Changes to a minibinder against a ParD-like antitoxin

The target was the ParD-like antitoxin of a type II toxin-antitoxin system from Mycobacteriaceae.

Target sequence: MTNTADRVTRVAADLMDSAATEGARQSRSAKQQLDHWARVGRAVSSQQTAARRRVEAALAGDLELRELSVEEGAVFNAEVAAAIQESLAGSNYGKLLAERGVTTVALDDNGDIVEHRPDGSSVTLTAKRRPARRRKASATPTR

Starting binder sequence: SDEDEDELSREIQELVKEGLEIVKDPNPDIDKLEELKEALEKAEEKAEKAKNPKFDFTIETIRTFIKFIKRVLSAQ

Predicted starting complex, target first:
């Protein structure tokens, strides 16, 4: 295969829903809207590299937290929260909690929010239907 | 004092760094999580008593970690 321009990945449910909604307003598919946001976000992030480097240094312990501005502190919090969410998605914390009799919440392969119960059962908490490669998706938004 | 607040800031930073290392480990250590939770709770109390706006975002960070750890450690 000589072409690797596009790749398939899973996207968080709330981001996909937002992209579908905004994309409809902009005459874009959800994918096109996500691509648009990603290109804009990439450009903005390049312009804010110094602040991100300081937050990264603080996360590593190379810059003291008290040296961060209020705005940098908000980014620091967002990075911590994101790291925790990535751990929940990419680890067996849900299984560990079930073994200890604790109900947990995680994302499945379709991006649905799933409640893992101590009895080993799972319940999907998301009421919205979600696009999936192997499932029929309802058309939303519609005009 | 300023020295006490600087020490608290460094303590919180080390606890957050340790917490991020623990959550990235695919095989979590429950004993480490329990120790971390206790240390974070003490740090939260100190930060609230300091009544210093510079701790506001760090208190939020601590609470985020405590919430996560409680979900891992506790049956409800």
């Amino acid at each position: 295969m000589t072409n690797t321009a596009d790749r398939v990945t899973r996207v968080a449910a709330d981001l996909m829903d937002s992209a579908a909604t905004e994309g409809a307003r902009q005459s874009r598919s959800a994918k096109q809207q996500l691509d648009h946001w990603a290109r804009v976000g990439r450009a903005v992030s390049s312009q804010q590299t110094a602040a991100r480097r300081r937050v990264e240094a603080a996360l590593a312990g190379d810059l003291e937290l008290r040296e961060l501005s209020v705005e940098e502190g908000a980014v620091f919090n967002a990075e911590v929260a994101a790291a925790i969410q990535e751990s929940l998605a990419g680890s067996n914390y849900g299984k560990l909690l079930a073994e200890r009799g604790v109900t947990t919440v995680a994302l499945d392969d379709n991006g649905d929010i799933v409640e893992h119960r101590p009895d080993g059962s799972s319940v999907t908490l998301t009421a919205k239907r979600r696009p999936a490669r192997r499932r029929k998706a309802s058309a939303t938004p519609t005009r | 004092s300023d020295e006490d607040e600087d020490e608290l800031s460094r303590e919180i930073q080390e606890l957050v760094k340790e917490g991020l290392e623990i959550v990235k480990d695919p095989n979590p250590d429950i004993d480490k999580l329990e120790e971390l939770k206790e240390a974070l709770e003490k740090a939260e109390e100190k930060a609230e008593k300091a009544k210093n706006p510079k701790f506001d975002f760090t208190i939020e960070t601590i609470r985020t970690f405590i919430k996560f750890i409680k979900r891992v450690l506790s049956a409800q």

All structures were generated by a model, and their effects on binding were calculated rather than measured.

1. Glutamate in place of both Lys54 and Lys70, with isoleucine in place of Arg71, all on the binder's third helix, improved predicted binding. Lys54 had only grazed the like-charged target Arg66, whereas Glu54 formed a salt bridge with it. Ile71 packed against target Leu88, a hydrophobic residue the arginine had scarcely reached, while position 70 stayed off the interface. Either new contact could explain the gain. This variant became the parent sequence.

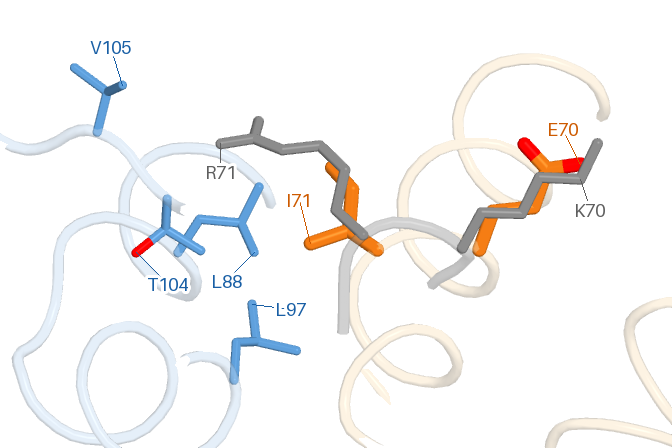
Isoleucine in place of Arg71 and glutamate in place of Lys70, with old side chains gray, new ones orange, and target residues including Leu88 and Leu97 blue. Dashes in these pictures mark polar contacts in a single prediction; the text follows the consensus of the predictions, so the two can differ.

2. Leucine in place of Glu5 and tyrosine in place of Phe57 greatly reduced predicted binding. Phe57, on the third helix, had rested against target Leu65, Leu68 and Gly73. Tyrosine hydrogen-bonded to the target's Leu65 backbone but lost the leucine packing and a backbone hydrogen bond to target Asn77. The binder shifted, and the closer contact of first-helix Leu5 with target Arg66 evidently did not compensate.

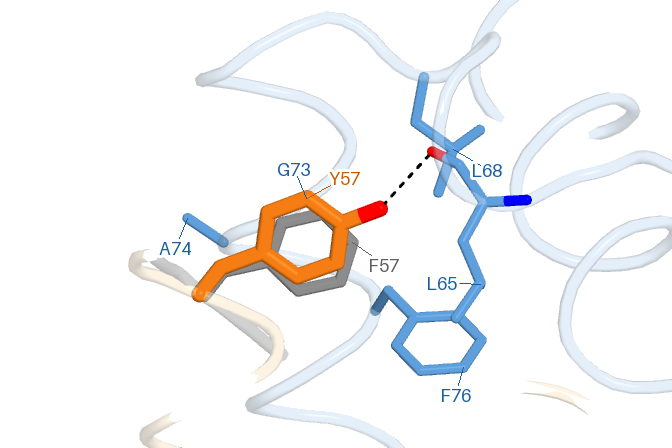
Tyrosine in place of Phe57, beside target Leu65, Leu68, Gly73 and Phe76.

3. The calculation strongly disfavored tyrosine in place of Asp6, aspartate in place of Glu54 and valine in place of Thr61. Binder positions 6 and 54 both lost their salt bridges to target Arg66, with Tyr6 lying against target Glu64 instead. Val61, lacking threonine's hydroxyl, traded a hydrogen bond to target Asn77 for contact with target Val80. The binder moved, and these polar losses probably shared the blame.

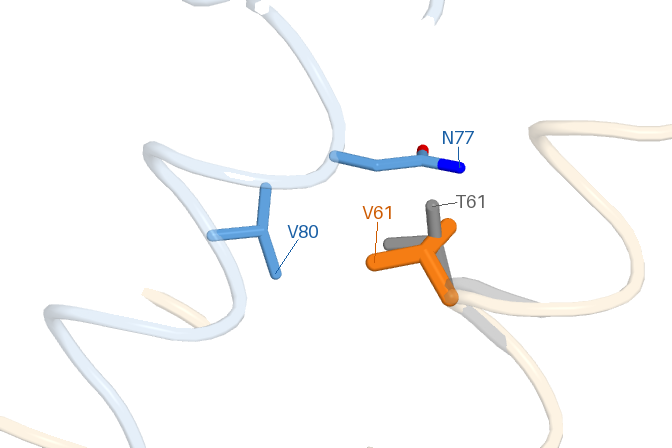
Valine in place of Thr61, with target Asn77 and Val80.

4. With tryptophan in place of Phe57 and aspartate in place of Thr61, the variant was expected to be a much weaker binder. Tryptophan kept the old ring's contacts and added target Phe76, although the binder shifted. Asp61 lost the hydrogen bond to target Asn77 and set a charge against hydrophobic target Phe76 and Val80, the likelier source of the penalty.

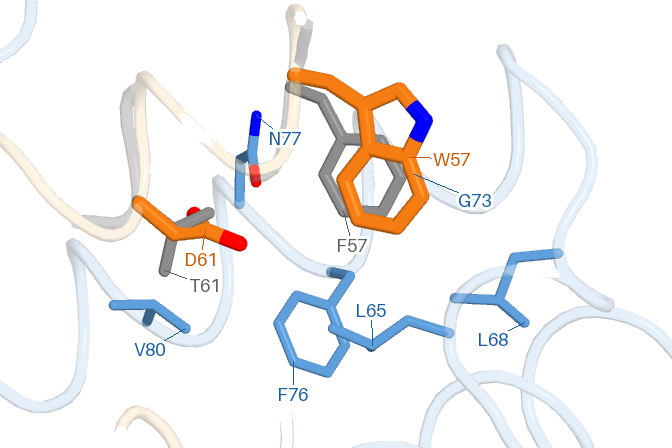
Tryptophan in place of Phe57 and aspartate in place of Thr61, near target Phe76, Asn77 and Val80.

5. Tyrosine in place of Phe57, this time with leucine in place of Ser74, was predicted to impair binding. Tyr57 retained phenylalanine's contacts and added a hydrogen bond to the target's Leu65 backbone, while Leu74, near the binder's C-terminus, newly reached target Leu97. The binder settled differently, but these local gains did not explain the result.

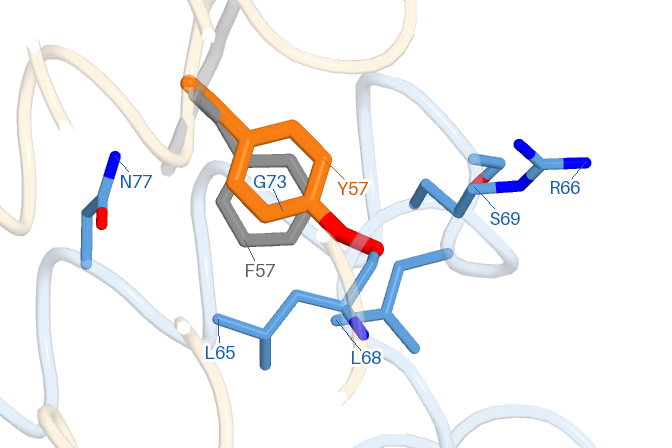
Tyrosine in place of Phe57, among target Leu65, Leu68, Gly73 and Asn77.

6. Lysine in place of Glu48 and glutamine in place of Thr64 were favored by the calculation. Thr64, on the third helix, had only brushed target Val80 and Ile84. The longer glutamine packed against target Val80 and Ala81 and hydrogen-bonded to the target backbone at Asn77 and Ala81. That made it the likelier contributor, since position 48, on the second helix, had no lasting contact before or after. Both changes entered the parent sequence.

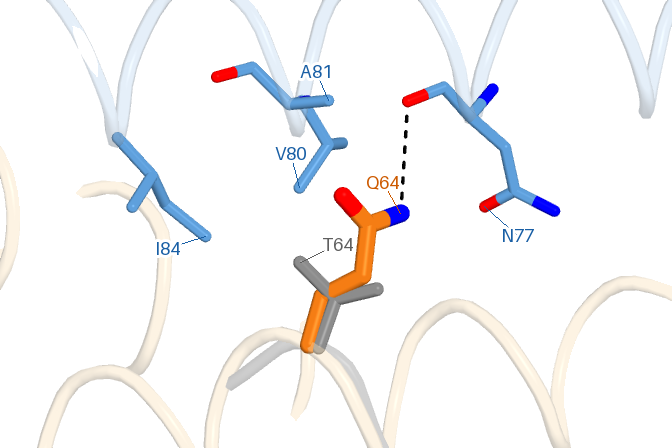
Glutamine in place of Thr64, with target Asn77, Val80, Ala81 and Ile84.

7. Leucine in place of Val16, methionine in place of Gln64 and threonine in place of Ile71 reduced predicted binding. On the first helix, Leu16 still met target Phe76 but no longer Leu65. Methionine preserved glutamine's packing without its hydrogen bonds to the target backbone, and the smaller, polar Thr71 hardly reached target Leu88. Any of these losses might have mattered.

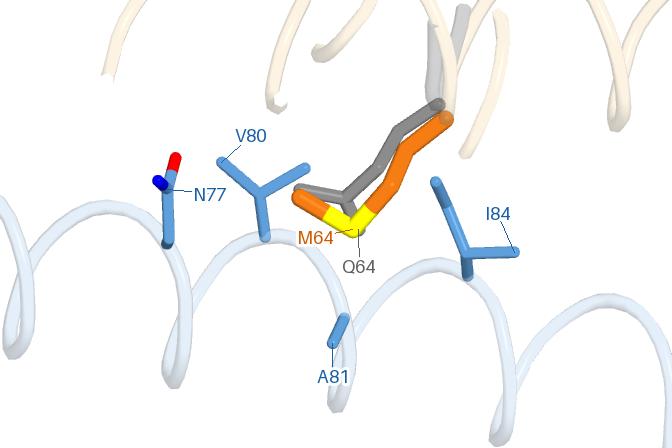
Methionine in place of Gln64, beside target Asn77, Val80 and Ala81.

8. Predicted binding was essentially unchanged by glycine in place of Ser9, tryptophan in place of Phe57 and alanine in place of Ser74. Gly9 gave up serine's contact with target Arg66, and position 74 remained marginal. Trp57 kept phenylalanine's contacts and also packed against target Phe76 and Asn77, suggesting room for a larger ring. The parent sequence was retained.

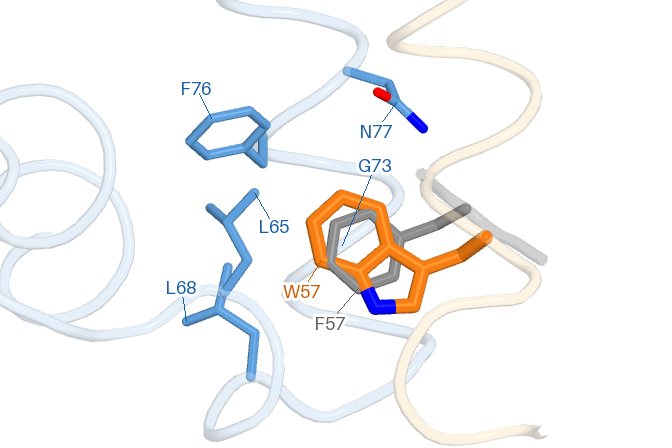
Tryptophan in place of Phe57, among target Leu65, Leu68, Phe76 and Asn77.

9. A variant with isoleucine in place of Leu20, proline in place of Val23 and aspartate in place of Glu54 was expected to be a weaker binder. Ile20 kept target Leu59 and gained Phe76. Pro23 still touched target Ala83 and Ile84 but lost the backbone hydrogen bond to target Ser87, and may have strained the first helix. Asp54 lost contact with target Arg66, probably because it was too short to form glutamate's salt bridge.

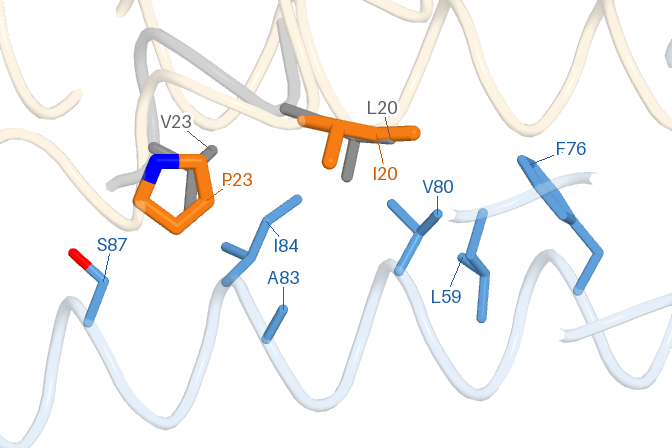
Proline in place of Val23 and isoleucine in place of Leu20, near target Leu59, Ile84 and Ser87.

10. Histidine in place of Phe57, alanine in place of Ser74 and asparagine in place of Gln76 were predicted to impair binding. The smaller, more polar ring left target Leu65 and Leu68 for Val70, and binder Gln13 exchanged its hydrogen bonds to the target backbone at Leu63 and Leu65 for one at Gly61. Binder positions 74 and 76 made little or no contact, so histidine seemed the likeliest cause.

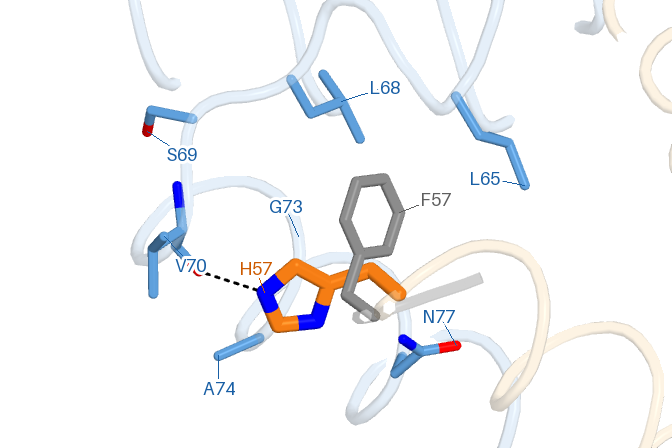
Histidine in place of Phe57, with target Leu65, Leu68, Val70 and Gly73.

11. Asparagine in place of Gln13 and lysine in place of Arg63 left predicted binding about the same. On the first helix, the shorter amide still lay against target Glu64 and hydrogen-bonded to the target backbone at Leu65, though no longer at Leu63, suggesting that the latter bond was dispensable. Binder position 63 stayed out of contact. Neither change was kept.

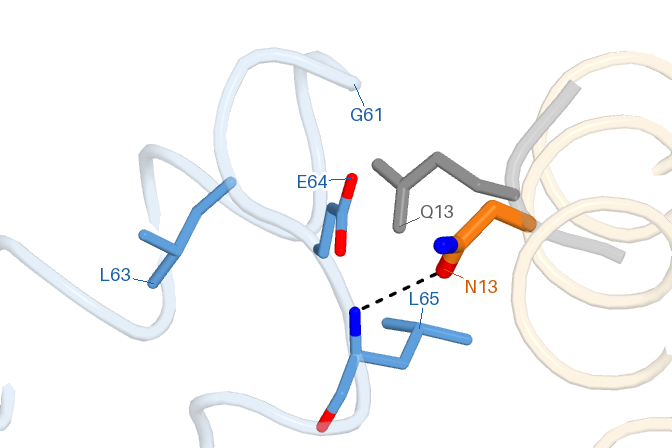
Asparagine in place of Gln13, beside target Leu63, Glu64 and Leu65.

12. The calculation neither favored nor disfavored arginine in place of Glu34 with leucine in place of Ala75. Position 34, on the second helix, remained clear of the target. At the end of the third helix, leucine met target Leu97 as alanine had, so although the binder moved, the extra bulk found no new partner. The parent sequence stood.

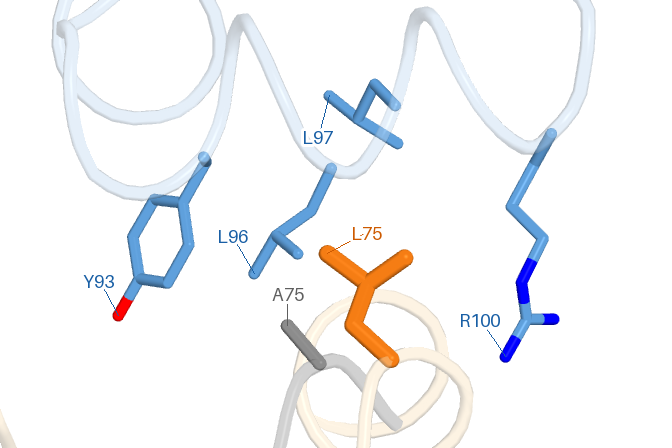
Leucine in place of Ala75, near target Tyr93, Leu96 and Leu97.

13. Tryptophan in place of both Val16 and Ala75, with glutamate in place of Ile71, sharply reduced predicted binding. Trp16 hydrogen-bonded to the target backbone at Ala58 and Leu59 but lost target Leu65. The binder shifted, perhaps to accommodate the large rings, and its Gln13 let go of the target backbone at Leu63 and Leu65. Trp75 met target Leu88 and Ser91 instead of Leu97, while Glu71 put a charge against hydrophobic target Leu88.

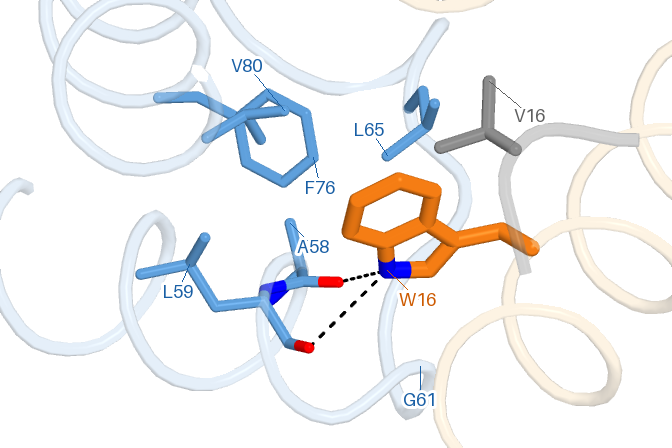
Tryptophan in place of Val16, among target Ala58, Leu59, Leu65 and Phe76.

14. Isoleucine in place of Leu20 and asparagine in place of Thr61 were disfavored by the calculation. Ile20 kept target Leu59, and Asn61 preserved the hydrogen bond to target Asn77 while adding contact with target Phe76. The cost may have lain elsewhere, as binder Glu60 and Gln64 lost packing against target Asn77 and Val80, respectively.

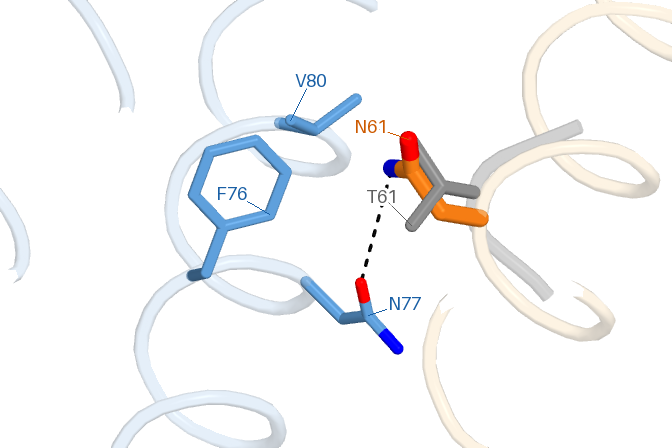
Asparagine in place of Thr61, with target Phe76, Asn77 and Val80.

15. Predicted binding fell with valine in place of Glu54 and leucine in place of both Phe68 and Ile71. Valine touched target Arg66 but could not form the salt bridge. Phe68, on the third helix, had spanned target Ile84, Ser87 and Leu88, whereas leucine reached only Ile84. Leu71 kept target Leu88 and added Leu97, apparently too little to offset the lost charge pairing and aromatic surface.

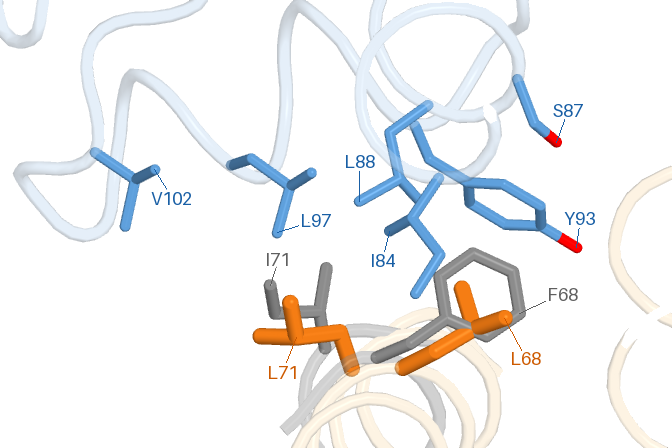
Leucine in place of both Phe68 and Ile71, beside target Ile84, Ser87, Leu88 and Leu97.

16. Proline in place of Phe57 and lysine in place of Ser74 were expected to give a weaker binder. Proline kept the backbone hydrogen bond to target Asn77 but lost the packing against target Leu65, Leu68 and Gly73, suggesting that the aromatic ring itself mattered. Binder Gln13 again switched to the target's Gly61 backbone. Lys74 lay against target Leu97, where serine had made only glancing contact with target Val105.

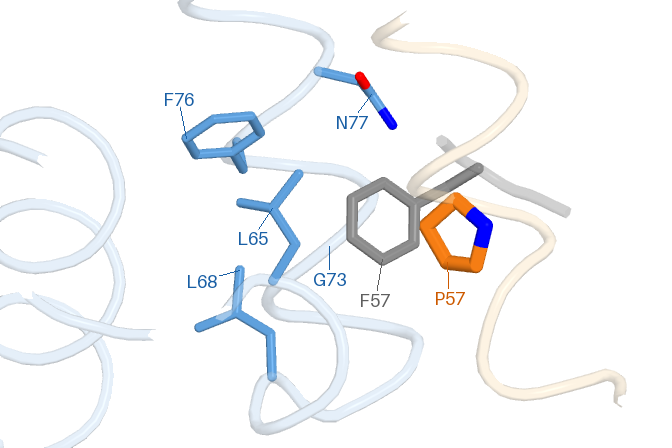
Proline in place of Phe57, near target Leu65, Leu68, Gly73 and Asn77.

17. Alanine in place of Val16, tyrosine in place of Glu54 and phenylalanine in place of Gln64 were predicted to impair binding. Ala16 no longer reached target Leu65, and Phe64 packed where glutamine had but without its hydrogen bonds. Tyr54 traded the salt bridge with target Arg66 for hydrogen bonds to the target backbone at Leu65 and Leu68. The binder shifted and gained salt bridges elsewhere, which evidently did not make up the difference.

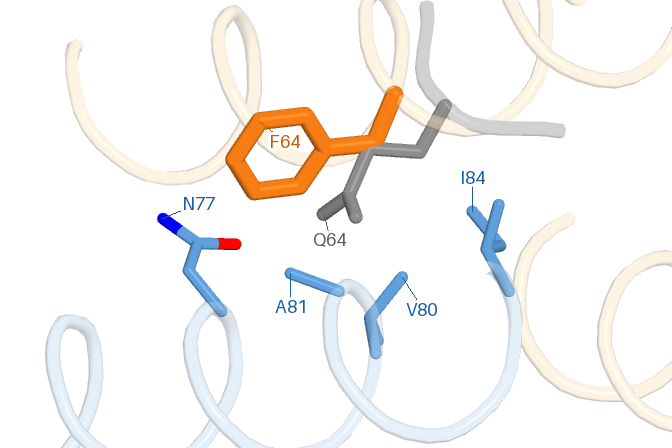
Phenylalanine in place of Gln64, with target Asn77, Val80 and Ala81.

18. With valine in place of Ile30, tryptophan in place of Phe57 and lysine in place of Leu73, predicted binding was effectively unchanged. Binder positions 30 and 73 had no persistent target contact in either form. Tryptophan again kept phenylalanine's contacts and added target Phe76, appearing tolerated rather than beneficial. These changes were not adopted.

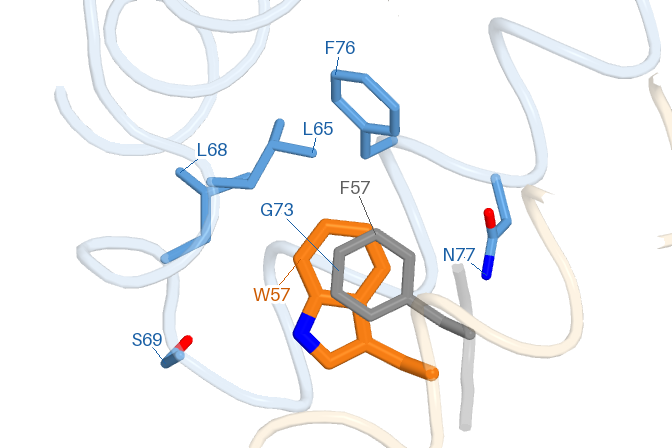
Tryptophan in place of Phe57, beside target Leu65, Leu68, Gly73 and Phe76.

The best design was variant 6, which differed from the start by Lys48, Glu54, Gln64, Glu70 and Ile71. It was expected to be a much stronger binder than the starting design, and its interface was modelled with confidence.

Final binder sequence: SDEDEDELSREIQELVKEGLEIVKDPNPDIDKLEELKEALEKAEEKAKKAKNPEFDFTIETIRQFIKFIEIVLSAQ

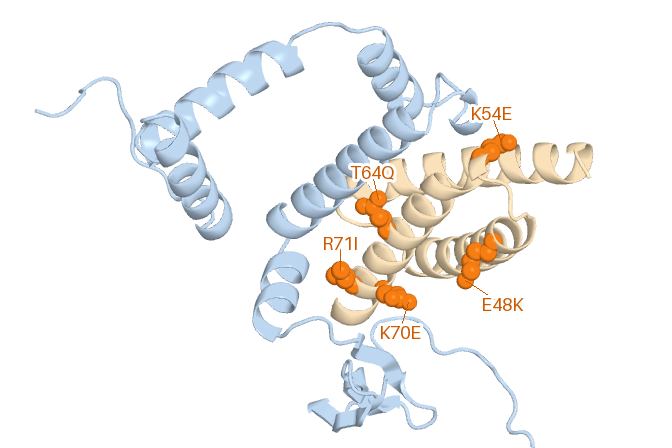
The final complex, with the target pale blue, the binder pale orange and the side chains that differ from the start as orange spheres.

The predictions favored a binder that laid its first and third helices along the target's hydrophobic surface. Binder position 57 suited a large, mostly nonpolar ring, phenylalanine or tryptophan, against target Leu65, Leu68 and Gly73. A compact Val16 fitted target Leu65 and Phe76, while Phe68 and Ile71 covered the stretch from target Ile84 to Leu88. Binder Leu20, Val23, Phe65 and Val72 extended this packing, though the last two were never varied.

The favored polar contacts appeared to depend on reach as well as chemistry: glutamate at binder position 54, alongside Asp6, for target Arg66; threonine at 61 for target Asn77; and glutamine at 64 and either amide at 13 for the target backbone. The calculation disfavored variants with tyrosine, histidine or proline at 57, a larger or smaller residue at 16, proline at 23, leucine at 68, an acid at 61 or 71, or any tested replacement of Glu54, Thr61 or Gln64. Because every variant combined changes, these preferences for individual positions remained inferences.